Two helices on a Rieske domain: a minibinder one swap at a time

The site we look at today poses an awkward chemical problem: greasy prolines, a tryptophan and a leucine sit right beside arginines and acids. A binder has to cover the oily part without stranding a charge, and it has to find partners for charges of both signs. The target is a Rieske domain-containing protein from the Cyanobacteriota/Melainabacteria group; Rieske domains typically carry an iron-sulfur cluster and pass electrons. The binder is an 85-residue minibinder that meets it with two helices.

Nothing here has been measured at the bench: the structures are computed, and each effect is called from a prediction model's own score of the interface.

The target reads: MKPDPTHVSASPTPLSRREFLISLALWSGWGGLGLALLEALRVPAYQPAERRVEVGRPQDIAAGVTPLPLYQAWLVRNQHGFYALKAVCPHLGCPPEWRPLQSQFVCPCHDSRFDREGGLRQGPALRALERYEIQLNQSGNLVLNLDRSYRRENGGWQLPGAFVSWPA
The starting binder, our first baseline, reads: DEEIKKIVKEFLKEQKPLVKKLKKVIKKAKKQKKNREKFLLNKPEIQYIFHNIVLRTALMVRELIREGNEELAIEVIIKVIKMLQ

Folding the sequences together gives this model.
Amino acid sequence: MKPDPTHVSASPTPLSRREFLISLALWSGWGGLGLALLEALRVPAYQPAERRVEVGRPQDIAAGVTPLPLYQAWLVRNQHGFYALKAVCPHLGCPPEWRPLQSQFVCPCHDSRFDREGGLRQGPALRALERYEIQLNQSGNLVLNLDRSYRRENGGWQLPGAFVSWPA
Amino acid sequence: DEEIKKIVKEFLKEQKPLVKKLKKVIKKAKKQKKNREKFLLNKPEIQYIFHNIVLRTALMVRELIREGNEELAIEVIIKVIKMLQ
């Protein structure tokens, strides 16, 4: 029977209340399945262990600048201790090279220059070199954390993890 | 030119105690033949000393060659080799 708009009893013949409730329950089931699928596809943020590498005992490291090419780093010993410079130029990421005759790092890509401390001497870089976190472990070895570094410009070089006093 | 020679002289002075330490470690290894595997596990100490001597010397030699000071570069190589003997 086709609904007649003038017919007083012509409420639409929608789903009965039972059919409506069953439909609602089925939709809530599909919604629950959808949420369960989204949660199953939701992978916890992967956070790998930080890369910590032993780079030597303090007594085995000469004064001055020691290359650590495997870690893209320069280990520097001065009269007060140790810090590790990240060999990544803050301009575009090229590896600065230590020039012992000039007592400076020089980026081969655009000639940015940095002093022995990693401080900016000449652009186009606009920041100092970053310093890796460095620690002395219980076995007496210097350890770099390759996944944590500090910027000079926000005070990071003054943090305890940016330097190892030696002798302590 | 005199400043470069001063820098090289100080560099060579810095290498002497490291070479001495390397020889000491090698001498200990020859005495500890029955603990060969344990001494080989002590490789990182030898590698760190090797890094300080060899890679720093290579950087100095390269920079001396770049500055056109090939005679001083050869002198540095010879002096470091003589220290290791």

On the target, the oily stretch includes Pro67, Trp74, Pro100 and Leu101. The charged neighbors include Arg57, Asp60, Glu97 and Arg99. Each mutant below is built on the baseline of the moment.

We begin on the binder's second helix with R56M. Arg56 hydrogen-bonds to the backbone of the target's Ala63. With the swap, predicted affinity decreases. The model gives no trustworthy placement for Met56, so its contacts can't be read. A likely reason is that methionine, uncharged and nonpolar, cannot replace that hydrogen bond.

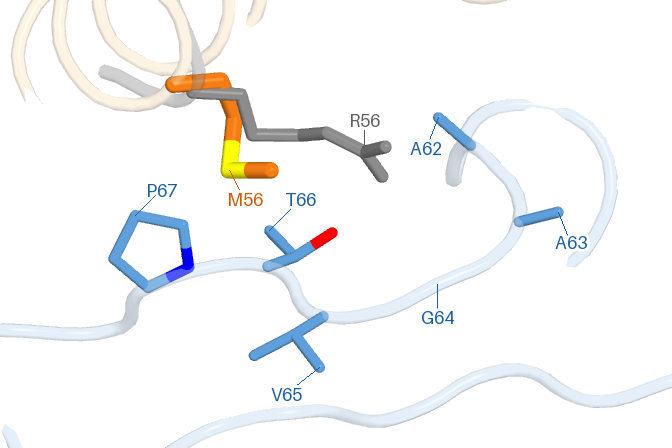
Close-up of R56M, with the old side chain gray, the new one orange and target residues Ala62, Ala63, Gly64, Val65, Thr66 and Pro67 blue. These views use one predicted model apiece and draw its polar contacts as dashes; the text goes by what most predictions agree on, which may be fewer bonds.

The next mutant carries two swaps on the same helix, N52I and L59N. Asn52 hydrogen-bonds to the target's Thr66, while Leu59 lies against Pro67 and Trp74. The pair is predicted to weaken binding, and neither new side chain is placed reliably. Polar Asn59 may suit the oily patch poorly, but the two swaps came together and the blame can't be divided.

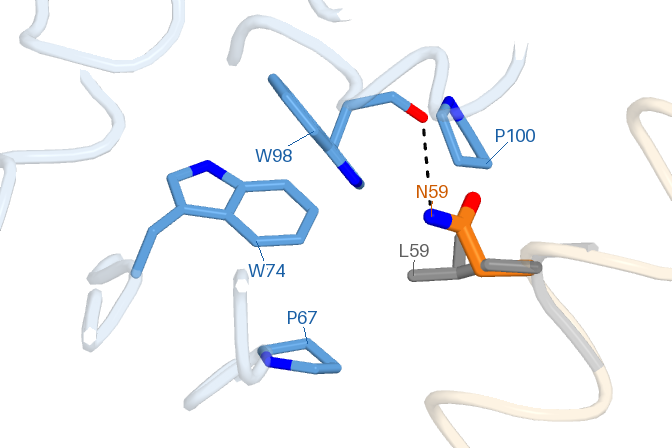
Close-up of L59N, with target residues Pro67, Trp74, Trp98 and Pro100.

Now a gentler change at the same place: L59V, starting again from Leu59 against Pro67 and Trp74. This one is favored by the calculation, and Val59 joins the baseline. It touches Pro67, Trp74 and also Pro100. Nearby, Arg62 loses its salt bridge with the target's Glu97, while Glu45, Arg56 and Arg66 gain packing. Presumably a smaller side chain that is still nonpolar fits this patch well.

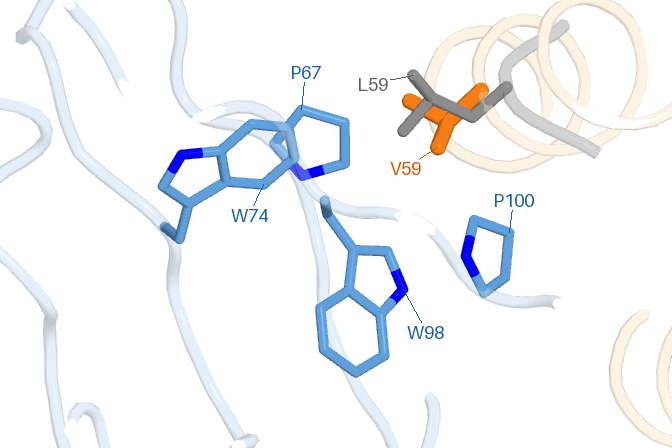
Close-up of L59V, with target residues Pro67, Trp74, Trp98 and Pro100.

L55A trims another oily residue. Leu55 rests on the target's Pro67 and Pro69. Predicted affinity holds about level, so the baseline keeps leucine. Ala55 still reaches Pro67 but not Pro69, and Tyr48 lets go of Val55. Perhaps a small nonpolar side chain is enough here.

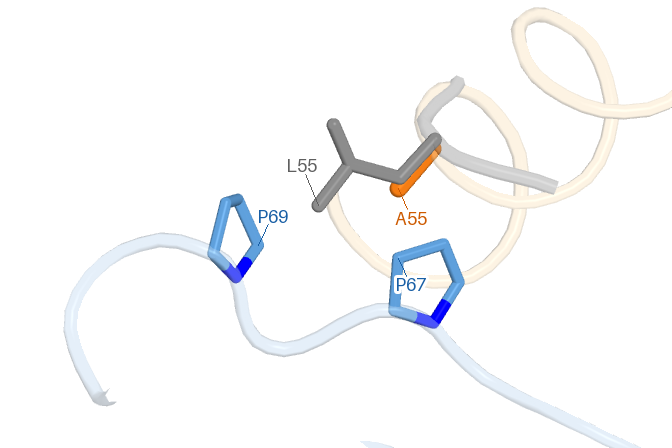
Close-up of L55A, with target residues Pro67 and Pro69.

E63D shortens an acid. Glu63 packs against the target's Arg99, Pro100 and Leu101 and forms a salt bridge with Arg99. By the model, the mutant is neither more nor less likely to bind, and Glu63 stays. Asp63 keeps the packing but trades the salt bridge for a hydrogen bond to the backbone of Leu101. That exchange may be why little changes.

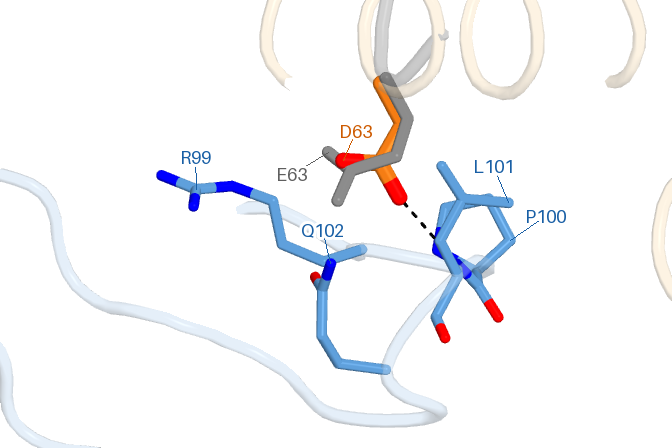
Close-up of E63D, with target residues Arg99, Pro100, Leu101 and Gln102.

With I49V we take one carbon from Ile49, which leans on the target's Asp60. The calculation shows no clear preference, and the baseline is unchanged. Val49 leans on Asp60 just the same, as one might expect from two such similar side chains.

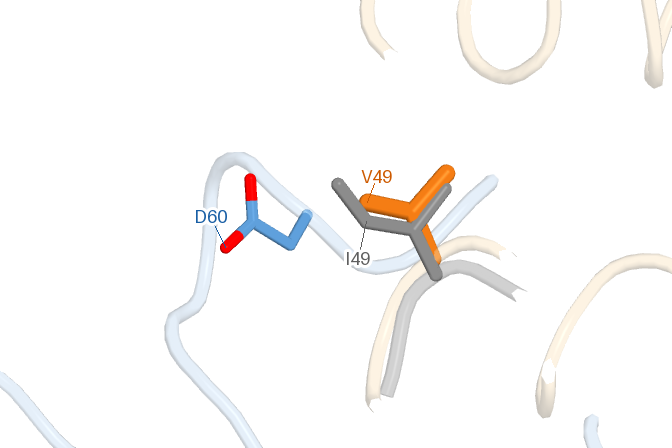
Close-up of I49V, with target residue Asp60.

Over to the first helix, and P17R. Pro17 has no steady contact with the target. The swap is predicted to boost binding, and Arg17 is carried forward. Yet its one listed contact is closeness to Arg77, a like charge. Meanwhile Glu14 gains packing on Ala62 and a hydrogen bond to the backbone of Ala63, while Arg56 gives up its hydrogen bonds to the backbone of Ala63 and Val65. The contacts don't plainly explain the gain.

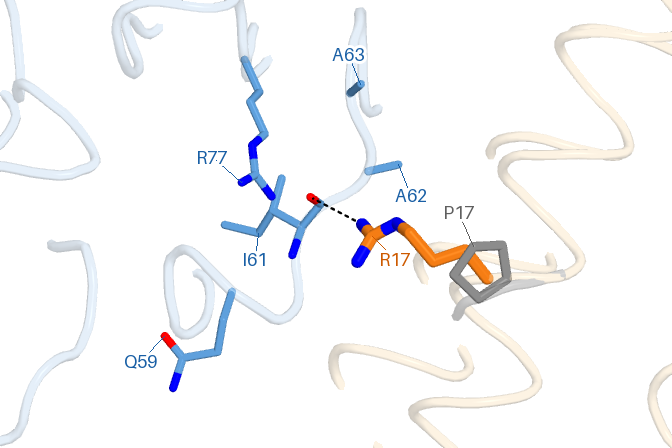
Close-up of P17R, with target residues Gln59, Ile61, Ala62, Ala63 and Arg77.

On this new baseline we repeat E63D. Glu63 still packs on Arg99, Pro100 and Leu101, but now hydrogen-bonds to the target's Gln102. This time the swap is disfavored, and glutamate stays. Asp63 keeps the packing and hydrogen-bonds to the backbone of Leu101 instead. Elsewhere Ile4 loses Leu101 and Val59 loses Trp74. The shorter acid may simply fall short of Gln102, though its neutral result earlier says the setting matters.

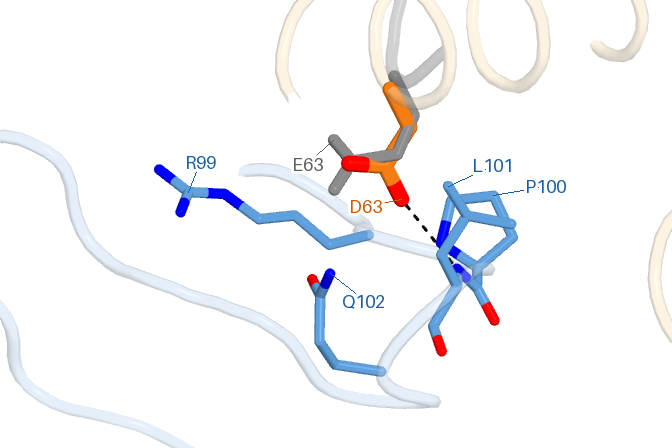
Close-up of E63D on the baseline with Arg17, with target residues Arg99, Pro100, Leu101 and Gln102.

Next come two swaps, K6R and E45R. Lys6 has no steady contact. Glu45 forms a salt bridge with the target's Arg57 and packs on it, but sits near Asp60, a like charge. Predicted affinity increases by a large margin, and both arginines enter the baseline. Arg6 still touches nothing steadily. Arg45 now pairs with Asp60, packs on both Asp60 and Arg57, and has Arg57 as its like-charged neighbor. The contacts point towards position 45, but this mutant alone can't assign the credit.

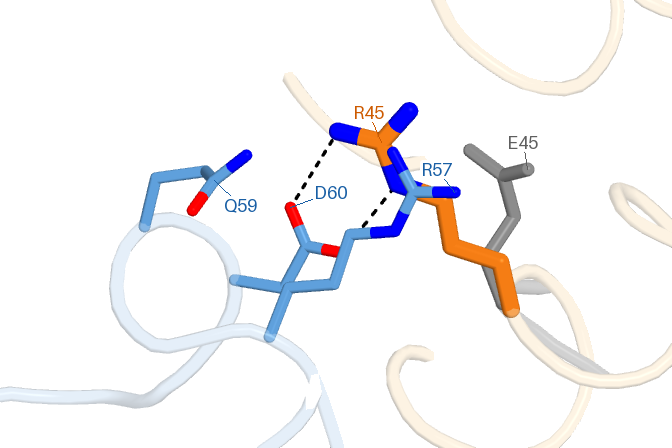
Close-up of E45R, with target residues Arg57, Gln59 and Asp60.

Another pair follows: K21L and E63D. Lys21 makes only slight contact with the target's Gln59 and Asp60; Glu63 packs on Arg99, Pro100 and Leu101 and bridges to Arg99. Together they are predicted to diminish binding severely, so neither is kept. Leu21 packs on Asp60, and Asp63 loses Arg99 altogether. Val59 also drops Pro67 and Trp74. Setting an oily leucine against an acid may hurt, as may losing the salt bridge, but the pair doesn't separate them.

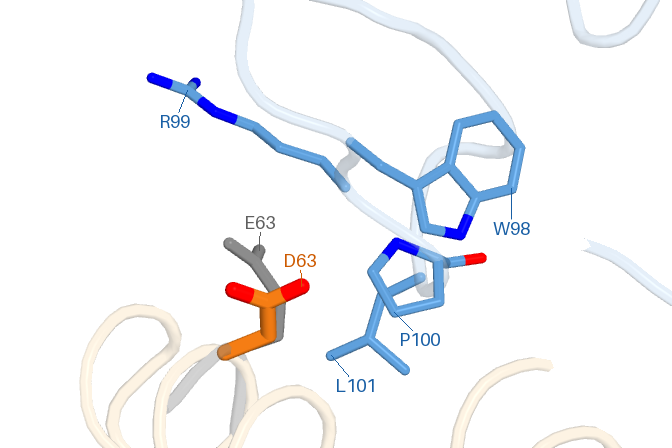
Close-up of E63D, with the old binder laid onto the new pose and target residues Trp98, Arg99, Pro100 and Leu101.

R36K is a quiet swap: Arg36 has no steady target contact. Predicted binding stays about where it was, and arginine remains. Lys36 touches nothing steadily either, and the positive charge is preserved, so there is little reason to expect a shift.

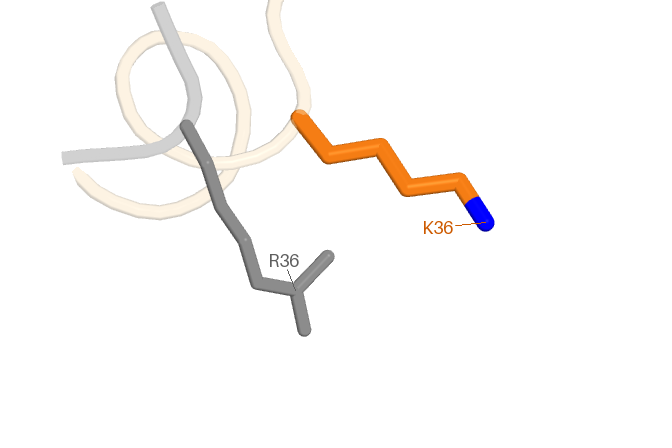
Close-up of R36K, where no target residue is close enough to be drawn.

L18F puts a ring on the first helix, where Leu18 packs on the target's Ala62. The mutant is less likely to bind, by the model, and Leu18 stays. That happens even though Phe18 touches more: Asp60, Ile61 and Ala62. In exchange, Glu14 loses Ala63 and Arg17 loses its hydrogen bond to the backbone of Ile61. The bulkier side chain may be crowding its neighbors.

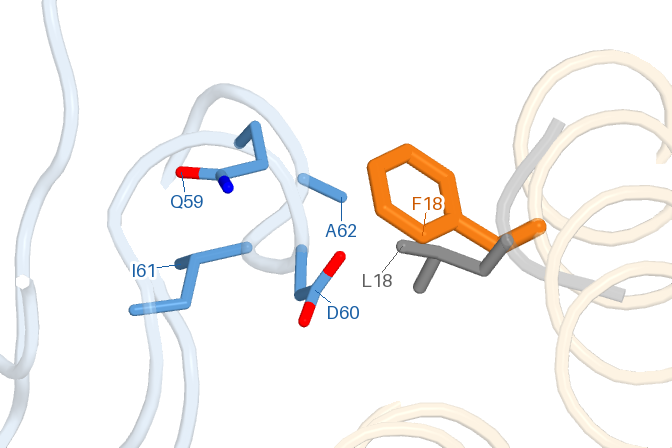
Close-up of L18F, with target residues Gln59, Asp60, Ile61 and Ala62.

L55M and E63D come as a pair. Leu55 packs on the target's Pro67 and Pro69; Glu63 has its packing and its salt bridge with Arg99. The score barely moves, and the baseline stands. Met55 keeps both prolines. Asp63 keeps its packing and again swaps the salt bridge for a hydrogen bond to the backbone of Leu101. Similar contacts fit a similar result, though one swap could be masking the other.

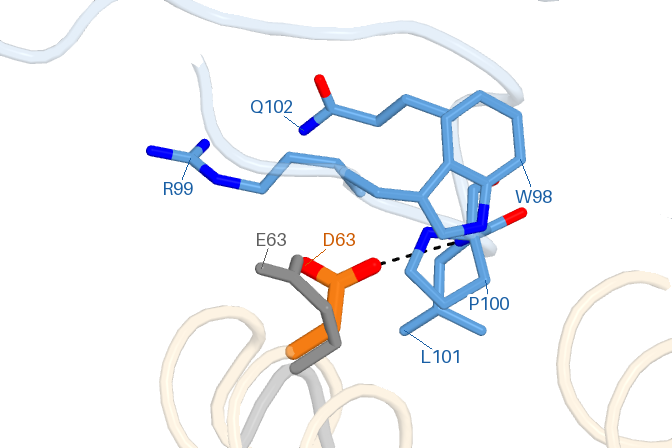
Close-up of E63D from the paired mutant, with target residues Trp98, Arg99, Pro100, Leu101 and Gln102.

R45E reverses one half of an earlier pair and leaves Arg6 in place. Arg45 bridges to the target's Asp60 and packs on Asp60 and Arg57. The calculation strongly disfavors the swap, so Arg45 stays. Glu45 bridges to Arg57 and faces Asp60 as a like charge. With Arg6 present, then, arginine at 45 matters a great deal. Since either charge finds one partner and one opponent, charge alone doesn't settle it; arginine's larger side chain, packing on both residues, may help.

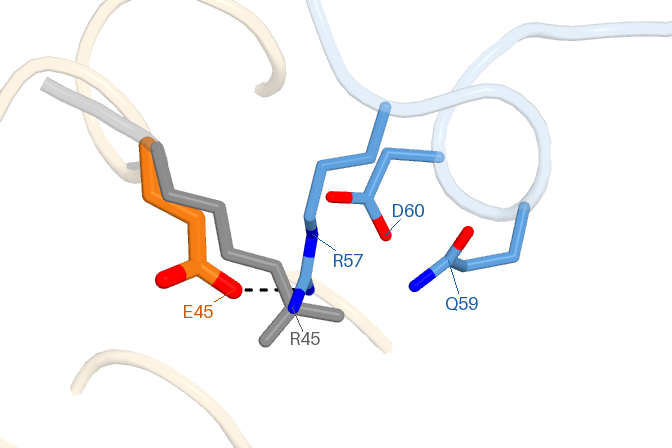
Close-up of R45E, with target residues Arg57, Gln59 and Asp60.

M60Q tests the oily patch again. Met60 packs on the target's Pro100. The swap is predicted to weaken binding drastically, and methionine stays. Gln60 has no dependable placement, so we can't read its contacts. A polar side chain probably suits this nonpolar spot badly.

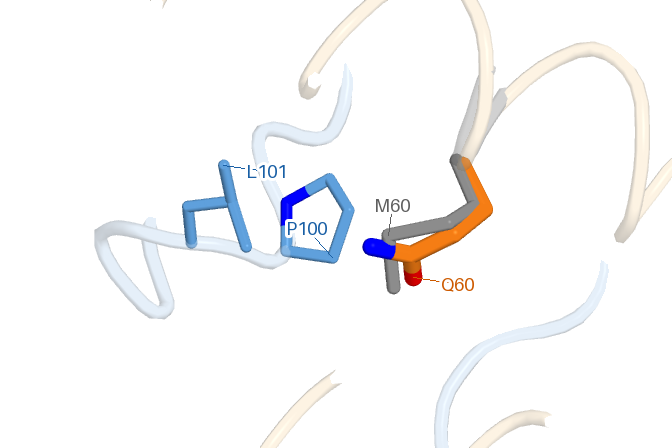
Close-up of M60Q, with the variant laid onto the earlier design's pose and target residues Pro100 and Leu101.

The best design overall is therefore the start plus L59V, P17R, K6R and E45R, and its predicted binding is far stronger than the start's. It reads: DEEIKRIVKEFLKEQKRLVKKLKKVIKKAKKQKKNREKFLLNKPRIQYIFHNIVLRTAVMVRELIREGNEELAIEVIIKVIKMLQ

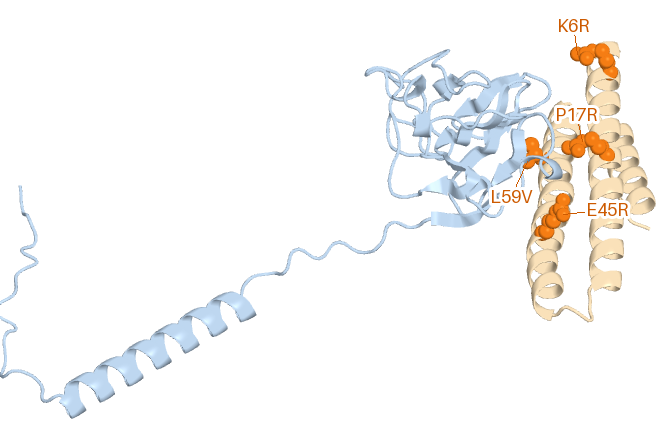
The whole complex, with the target pale blue, the binder pale orange and the side chains that differ from the start as orange spheres.

So what does this target want from a binder, as far as the predictions go? Along the oily patch, they favor nonpolar side chains: valine over leucine at 59, and methionine rather than glutamine at 60. Position 55 is forgiving, with leucine and alanine scoring alike and methionine also level when paired with E63D. Isoleucine and valine do equally well at 49.

Around the charges, they favor arginine at 45, near Asp60 and Arg57, and arginine rather than methionine at 56. At 63, glutamate is the safer acid facing Arg99: aspartate is sometimes neutral and never better. On the first helix, leucine beats phenylalanine at 18, and arginine beats proline at 17 for reasons the contacts leave open.

What to avoid is polar side chains on the oily patch, and extra bulk at 18 just to gain contacts. Be wary, too, of K21L, N52I and L59N, which were tried only in losing pairs. The share owed to K6R is also unresolved. All of this is what the model prefers; whether any of these proteins binds is still unknown.